Side-chain swaps in a minibinder against a PIN family toxin

The target was a putative PIN family toxin component of a toxin-antitoxin system from Niveibacterium, possibly one domain of the full protein.

Target sequence: MSALLETLPPQPRVLLDSNTVLALWLFRDPKLPHLREACEAGRFALLAREETLEELRRVLAYPQFAVAPDAQAALLAEYRARVELVPAIELEYLLPKCRDTDDQKFIELAFTGNANLLLSRDKAVLRLAKHRLLRERVAIITPEAFERWLSVAAG

Starting minibinder, 63 residues: QNAFQKWLKENMDERAAFKWVFENMFGIEFDEGKYEEFKERIKDVESQEEFYQRLVEFAYENQ

Co-folded model of the target and the binder:
């Protein structure tokens, strides 16, 4: 976990779950300023797949958020412009199953896209961090944990 | 009452937004008393951006 953070490449490959994207750019979470700035400055290869972008589109359209259609489209377009699209590939291994089936696509993308990090607050996702197939390949941590790491690394 | 507050009451499901953020982003079980407290925190907001920033700040206070 912490060892993976100590060996990150100059441009880490970072995967954000949909709620983290919302936190950064819909809600503009005030406790994630270093993460937001780093994403906006292009410091990471932000990973996505058409399936994860479609989930983001659906969540942005939730009526309780009352986000105007043009604002929904703008956020999605800006995020799409920041991401690297990872092509689908057949997996050589059975990956661990996330209890939240909507989150399985993020586990699969983290593995097949060679993500260095998957950022999520979802406990079902976070518990997979120590799984034998993932623990030495991808750091699965909260956005807040990575924010703290970024703030120290910048100092 | 500012114009955004009127718009908010007429167009936004504040309760559903609060519940969704607390439960889905922060894992906090919905509590009616906390929602009533939140409504007091937002009575002077003047934009949707400000509404969401206060909502997220309130969720952090209640973890």
């Amino acid at each position: 976990m912490s060892a993976l953070l100590e060996t990150l490449p100059p441009q880490p490959r970072v995967l954000l779950d949909s709620n983290t994207v919302l936190a950064l750019w819909l809600f503009r979470d005030p406790k994630l300023p270093h993460l937001r700035e780093a994403c906006e400055a292009g410091r990471f290869a932000l990973l996505a797949r058409e399936e994860t972008l479609e989930e983001l589109r659906r969540v942005l359209a939730y009526p309780q958020f009352a986000v105007a259609p043009d604002a929904q489209a703008a956020l999605l377009a800006e995020y799409r412009a920041r991401v690297e699209l990872v092509p689908a590939i057949e997996l050589e291994y059975l990956l661990p199953k996330c209890r939240d089936t909507d989150d399985q696509k993020f586990i699969e993308l983290a593995f097949t896209g060679n993500a260095n990090l998957l950022l999520s607050r979802d406990k079902a996702v976070l518990r997979l961090a120590k799984h034998r197939l993932l623990r030495e390949r991808v750091a699965i941590i909260t956005p807040e944990a990575f924010e703290r790491w970024l703030s120290v690394a910048a100092g | 009452q500012n114009a955004f507050q009127k718009w908010l009451k007429e167009n936004m499901d504040e309760r559903a937004a609060f519940k969704w953020v607390f439960e889905n982003m922060f894992g906090i079980e919905f509590d009616e008393g906390k929602y009533e407290e939140f409504k007091e925190r937002i009575k002077d907001v003047e934009s949707q951006e400000e509404f969401y920033q206060r909502l997220v700040e309130f969720a952090y206070e209640n973890q």

The target's site combined a hydrophobic patch (Leu22, Ala23, Leu26, Phe27, Tyr62 and Phe65) with polar residues such as Asn19, Gln64, Asp29, Arg121 and Glu144. The binder approached it mainly through helices 2 and 4. All structures and outcomes were computed, and none was measured. Each round made swaps in the binder, starting from the best design so far, called the parent.

1. The Asn24Ser variant was predicted to keep about the affinity of the parent. This helix 2 position hydrogen-bonded to target Asn19 through its own backbone, so a shorter side chain could preserve the bond. Binder Trp20 also picked up a contact with target Phe27. The starting design remained the parent.

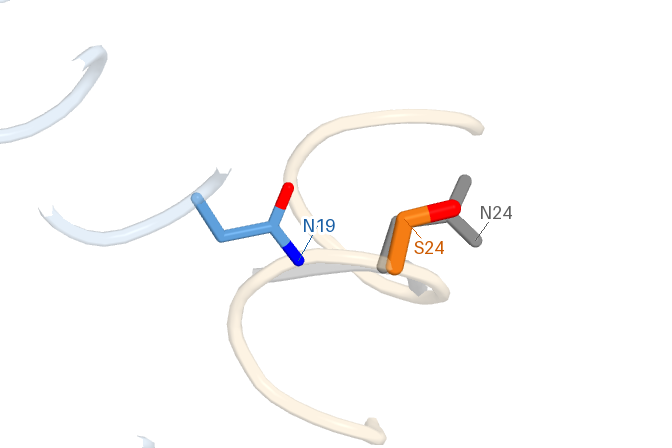
Asn24Ser beside target Asn19, with the old side chain gray, the new one orange and target residues blue. Dashes in these pictures mark polar contacts in a single prediction; the text follows the consensus of the predictions, so the two can differ.

2. When Asn11Tyr, Ala17Ser and Glu49Gln were modeled together, the complex was destabilized. In helix 2, Ser17 replaced alanine's packing on target Gln64 with a hydrogen bond to its backbone, while positions 11 and 49 stayed at the fringe. Binder Asp13 gained contact with target Gln64, and binder Tyr52 shifted its packing from target Phe65 to Leu26. The new bond may not have repaid the cost of taking a hydroxyl out of water. The swaps were dropped.

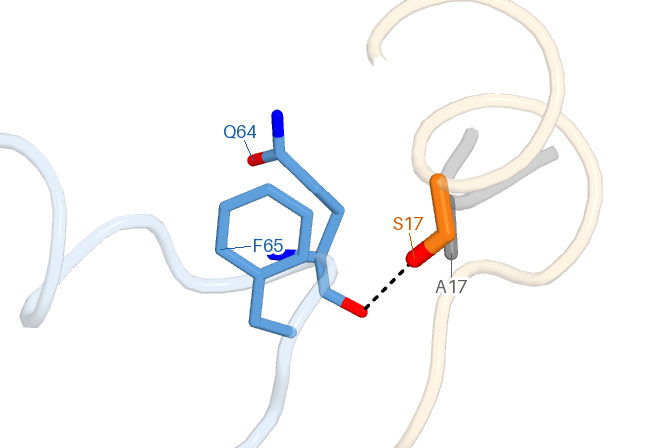
Ala17Ser with target Gln64 and Phe65.

3. In the variant carrying Met25Trp, Gln53Met and Glu57Phe, predicted recognition of the target was far poorer, and no reliable binding arrangement emerged. Met25, in helix 2, had lain against target Asn19, Ala23 and Phe27. In helix 4, Gln53 had grazed target Phe27 and Arg28, and Glu57 had rested on Pro30. A rigid indole may have been too bulky for methionine's place, but no swap could be singled out and none was kept.

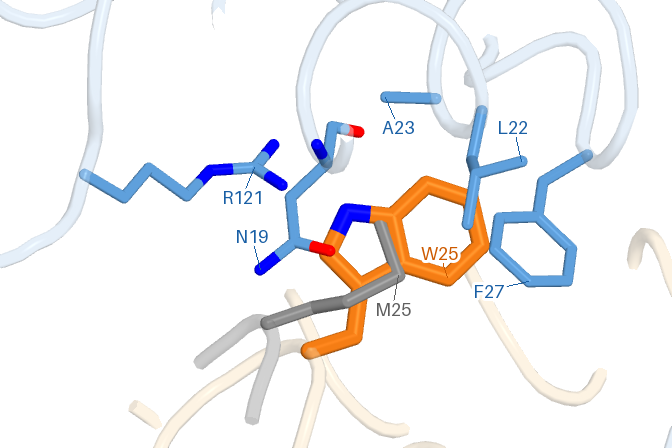
Met25Trp, overlaid on the parent's pose, near target Asn19, Ala23 and Phe27.

4. With Met12Phe, Met25Tyr and Val56Asn, the binder was expected to associate far less readily than the parent. It could not be placed with confidence and was discarded. Met12, in a loop, had touched target Ala66, and Val56, in helix 4, had packed against target Phe27 and Asp29. Rings in place of flexible methionines could have caused crowding, and an amide would be a poor substitute for valine beside an aromatic ring.

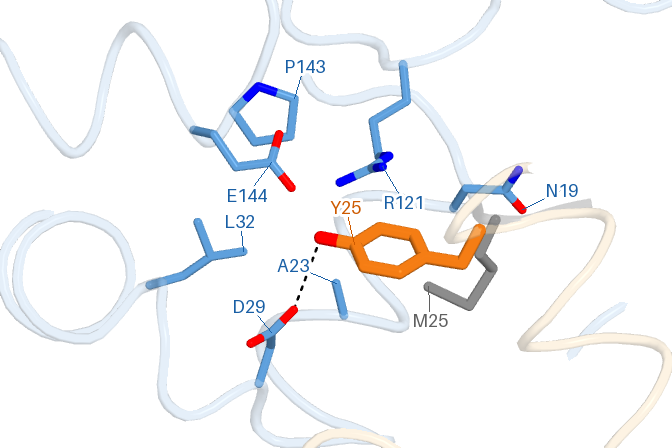
Met25Tyr among target residues including Asn19, Ala23 and Arg121.

5. The Phe26Lys, Glu49Asn and Tyr60Trp variant was predicted to lose much of its affinity, and its position on the target became uncertain. Phe26, in helix 2, had packed on target Arg121, which could repel a lysine. Tyr60, in helix 4, had hydrogen-bonded to target Asp29, Arg121 and Glu144, an arrangement tryptophan was unlikely to reproduce. Glu49 had been peripheral. The parent was retained.

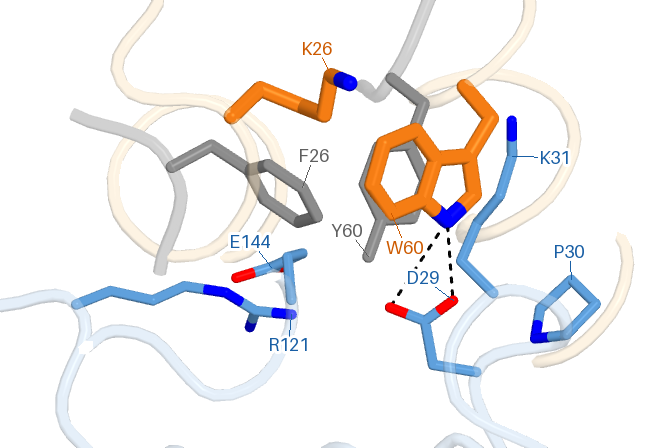
Tyr60Trp and Phe26Lys with target Asp29, Lys31, Arg121 and Glu144.

6. Modeling Ala16Tyr, Val21His and Tyr60Phe greatly destabilized the complex, leaving no dependable pose. In helix 2, a large ring replaced the methyl group against target Gln64, and a polar ring replaced the valine against target Phe27. Phe60 lacked the hydroxyl needed for tyrosine's hydrogen bonds. Any of these could have been responsible, and all were set aside.

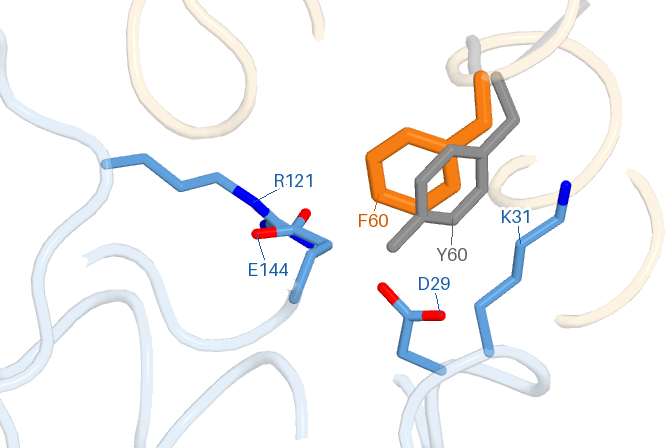
Tyr60Phe, overlaid on the parent's pose, near target Asp29, Arg121 and Glu144.

7. In the Trp20His variant, predicted recognition was far poorer. From helix 2, tryptophan had reached target Leu22, Val59, Tyr62 and Phe65. Histidine kept the aromatic neighbors and hydrogen-bonded to target Asn19, but lost Leu22 and Val59. This lone swap suggested that the hydrophobic patch was poorly served by a small polar ring, even one offering a new bond. Trp20 stayed.

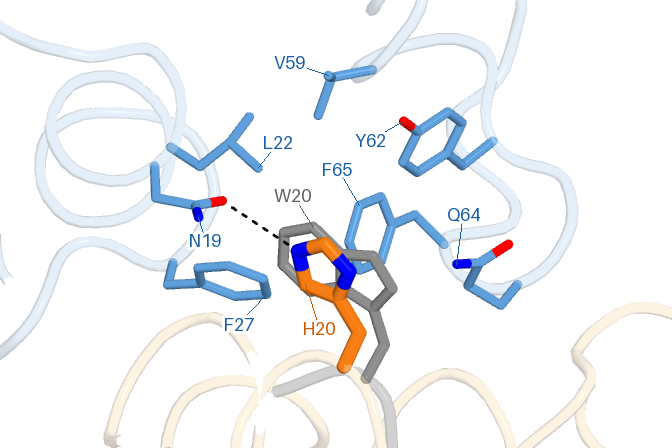
Trp20His with target Asn19, Leu22, Val59, Tyr62 and Phe65.

8. The variant with Asn11Lys, Ala17Gln and Asn24Thr was expected to associate far less readily. Lys11 remained marginal, Gln17 packed on target Phe65 as well as Gln64, and Thr24 lost the backbone bond to target Asn19. Binder Asp13 and Tyr52 changed partners as in round 2. Threonine's branched side chain may have disturbed a helix geometry that serine had tolerated, although its effect was not isolated. The parent stood.

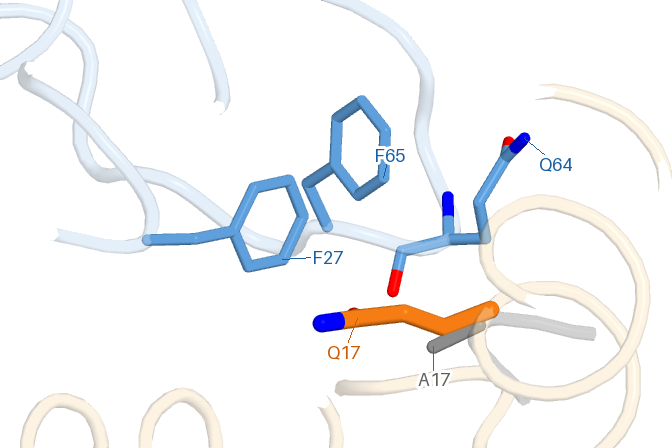
Ala17Gln with target Phe27, Gln64 and Phe65.

9. Met12Phe alone was predicted to cause a large loss of affinity. The ring kept the loop's contact with target Ala66 and also reached Gln64. That target glutamine gained contact with binder Trp20 and lost it with binder Ala16, hinting at an unfavorable rearrangement, though these small changes hardly explained the size of the loss. The rejected swap might by itself have accounted for round 4.

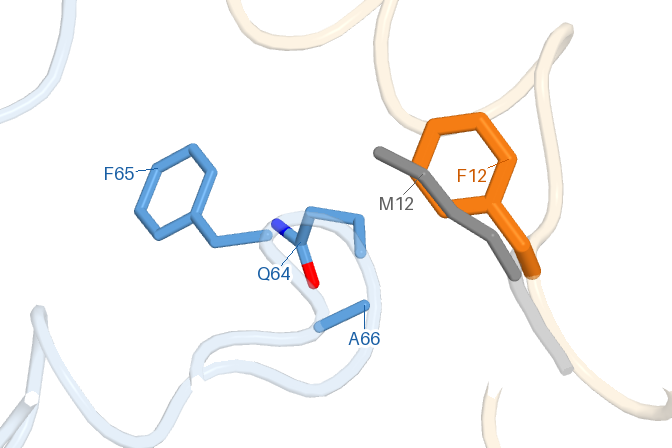
Met12Phe with target Gln64, Phe65 and Ala66.

10. When Asn2Ser, Ala16Gly and Trp20Phe were modeled, the complex was stabilized. Position 2 made no lasting contact before or after, and Gly16 only brushed target Gln64, against which binder Asp13 now packed. Phe20 gave up target Val59 but held Leu22, Tyr62 and Phe65, and binder Asn24 gained a further hydrogen bond to target Asn19. Smaller nonpolar residues may have let helix 2 sit more snugly. The credit belonged to the set, and this variant became the parent.

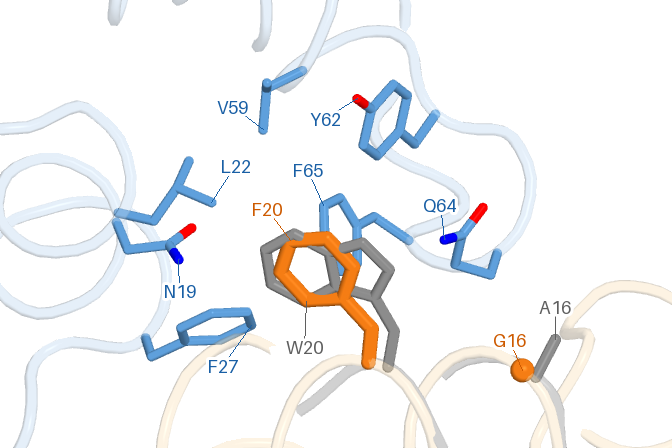
Trp20Phe and Ala16Gly with target Leu22, Tyr62, Gln64 and Phe65.

11. With Asn11Tyr, Gly16Asp and Asn24Asp, predicted recognition was poorer. Tyr11 still only skimmed target Ala66, and Asp16 packed on target Gln64, but Asp24 no longer hydrogen-bonded to target Asn19. Aspartate lacks asparagine's side-chain hydrogen-bond donor, and either new charge could have been costly to shield from water. The swaps were not kept.

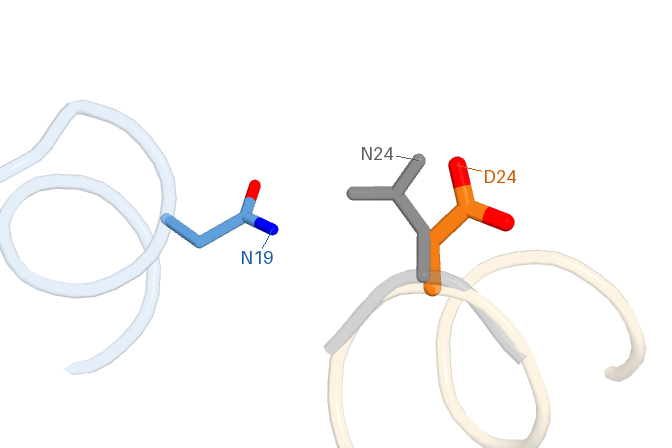
Asn24Asp beside target Asn19.

12. The Tyr52Phe variant was expected to associate more readily than the parent. Removing the hydroxyl from this helix 4 residue sacrificed a hydrogen bond to the backbone of target Phe65. The ring still packed on target Phe27 and Phe65, however, and now reached Leu26. A wholly nonpolar ring apparently suited these hydrophobic surroundings better, and Phe52 was carried forward.

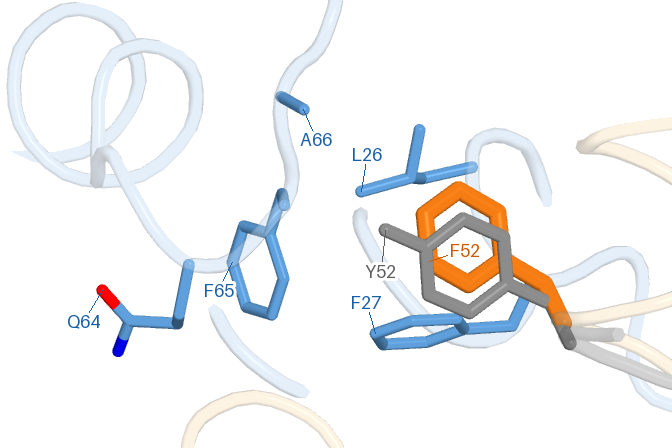
Tyr52Phe with target Leu26, Phe27 and Phe65.

13. The Glu49Tyr, Phe52Gly and Glu57Asp variant was predicted to lose affinity sharply, and no trustworthy pose was found. Glycine removed the ring that had covered target Leu26, Phe27 and Phe65, and could also have loosened helix 4. This seemed the likeliest cause, though the other swaps altered residues beside target Arg28 and Pro30. The parent was unchanged.

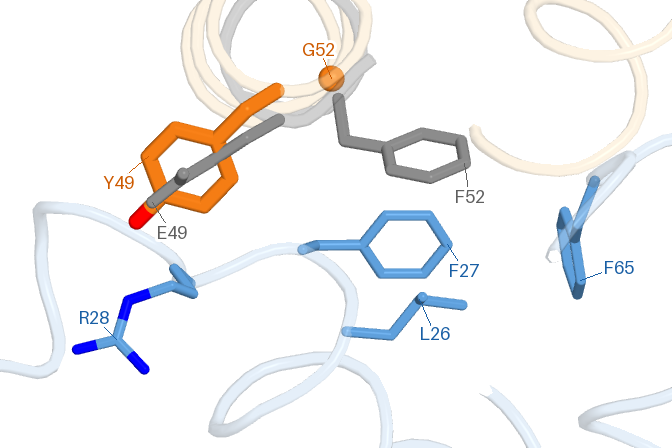
Phe52Gly and Glu49Tyr, overlaid on the parent's pose, near target Leu26, Phe27, Arg28 and Phe65.

14. When Phe20Tyr, Glu57Trp and Tyr60Arg were modeled, the complex was greatly destabilized. The binder shifted, and none of the new residues held a consistent contact. Position 20 lost the hydrophobic patch, position 57 lost target Pro30, and position 60 lost its bonds to target Asp29, Arg121 and Glu144. A hydroxyl in the patch or an arginine facing target Arg121 and Lys31 could each have been unfavorable. All were discarded.

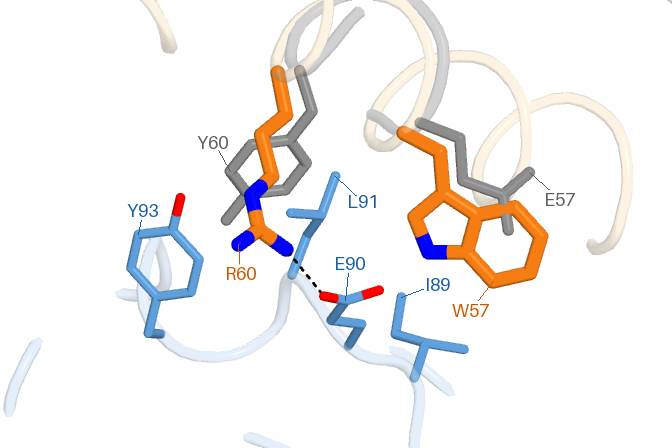
Tyr60Arg and Glu57Trp, with the parent overlaid on the variant's pose, near target Ile89, Glu90, Leu91 and Tyr93.

15. In the Phe20Arg variant, predicted recognition was far poorer, with no credible placement of the binder. A charged, flexible side chain had replaced the ring lying against target Leu22, Tyr62 and Phe65. Together with round 7, this suggested that the position needed a large hydrophobic surface. Phe20 was retained.

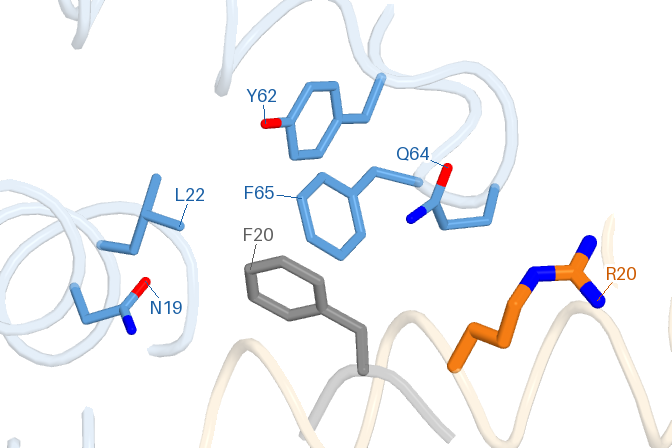
Phe20Arg, overlaid on the parent's pose, near target Leu22, Tyr62 and Phe65.

16. The Ile28Met variant was expected to associate about as readily as the parent. Neither side chain at this loop position stayed in touch with the target, so exchanging one hydrophobic residue for another presumably mattered little. Ile28 remained.

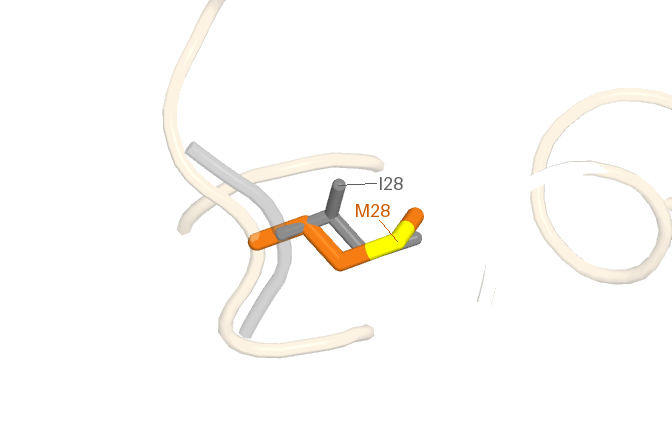
Ile28Met, with no target residue close enough to be drawn.

17. The Lys9Glu, Ala17Val and Phe51Tyr variant was predicted to gain affinity. Position 9, in helix 1, and position 51, in helix 4, had no persistent target contact in either form. Ala17 had only grazed target Gln64 in this parent, whereas Val17 packed on target Phe27 and Phe65. Extra nonpolar bulk against these rings was a plausible explanation, though valine was not tested alone. This variant became the parent.

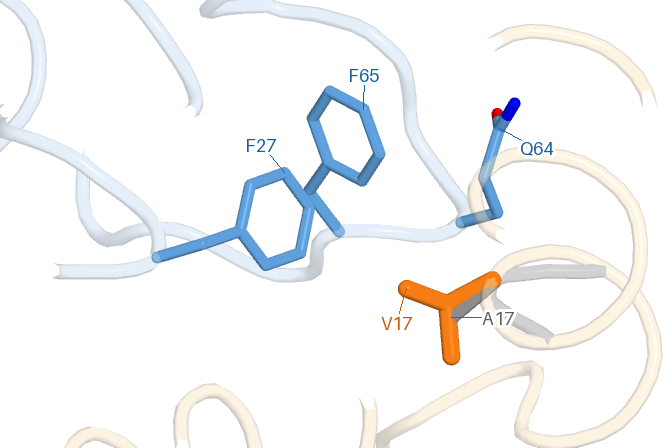
Ala17Val with target Phe27, Gln64 and Phe65.

18. When Asp13Asn was modeled, the complex was essentially unaffected. Both side chains packed on target Gln64 from the loop before helix 2, suggesting that this contact did not depend on a negative charge. The parent kept Asp13.

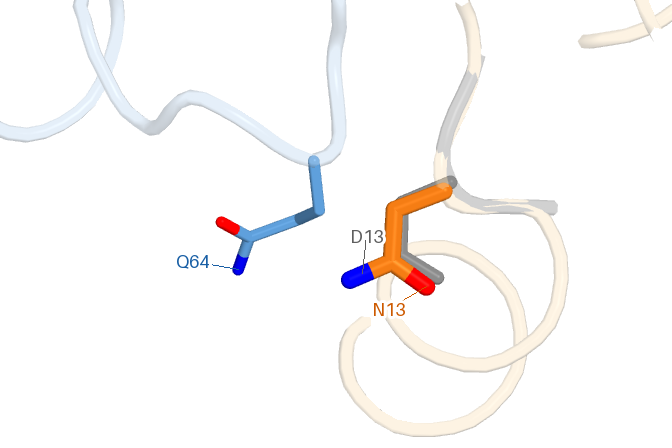
Asp13Asn beside target Gln64.

19. In the Met25Leu variant, predicted recognition was poorer. Leucine still met target Asn19 and Phe27 but no longer reached Ala23. Binder Phe20 gained contact with target Phe27, while binder Asn24 lost a hydrogen bond to target Asn19. Methionine's longer, unbranched chain probably fitted this space better, and it was retained.

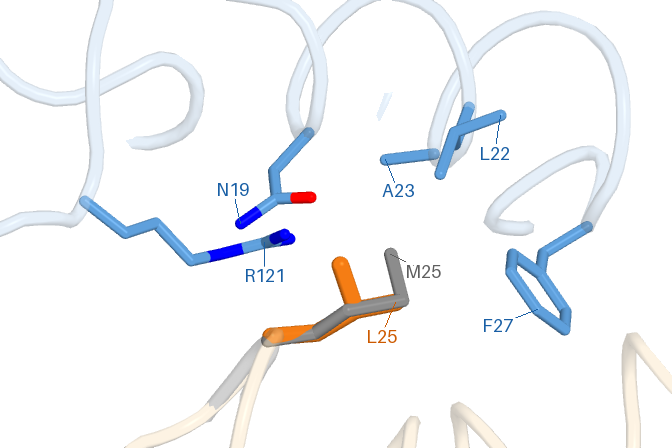
Met25Leu with target Asn19, Ala23 and Phe27.

The best design was the product of round 17, carrying Asn2Ser, Lys9Glu, Ala16Gly, Ala17Val, Trp20Phe, Phe51Tyr and Tyr52Phe. It was predicted to bind far better than the starting design, through a confidently modeled interface.

Final sequence: QSAFQKWLEENMDERGVFKFVFENMFGIEFDEGKYEEFKERIKDVESQEEYFQRLVEFAYENQ

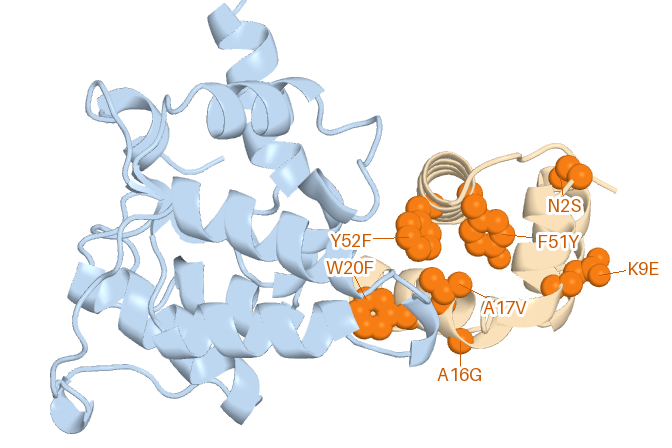
The final complex, with the target pale blue, the binder pale orange and side chains that differ from the start as orange spheres.

Overall, the predictions favored a closely fitted nonpolar core. Binder position 20 was best served by phenylalanine against target Leu22, Tyr62 and Phe65, and position 52 by phenylalanine against target Leu26 and Phe27. Valines at 17, 21 and 56 surrounded target Phe27, and flexible methionines were preferred at 12 and 25.

Around this core, the favored design kept a backbone bond from position 24 to target Asn19, which asparagine or serine could support. Binder Gln48 bonded to the backbone of target Phe65 and Ala66, while binder Glu49 and Gln53 engaged target Arg28 through a salt bridge and a hydrogen bond. Binder Phe26 rested on target Arg121, and binder Tyr60 bonded to target Asp29, Arg121 and Glu144. Every variant replacing Tyr60 fared far worse in the models, although each also carried other swaps.

The predictions argued most directly against histidine or arginine at binder position 20, phenylalanine at 12 and leucine at 25. Grouped swaps also cast doubt on rings at 25, polar residues at 17 and glycine at 52. Within the hydrophobic patch, they favored well-fitted nonpolar packing even at the price of a hydrogen bond.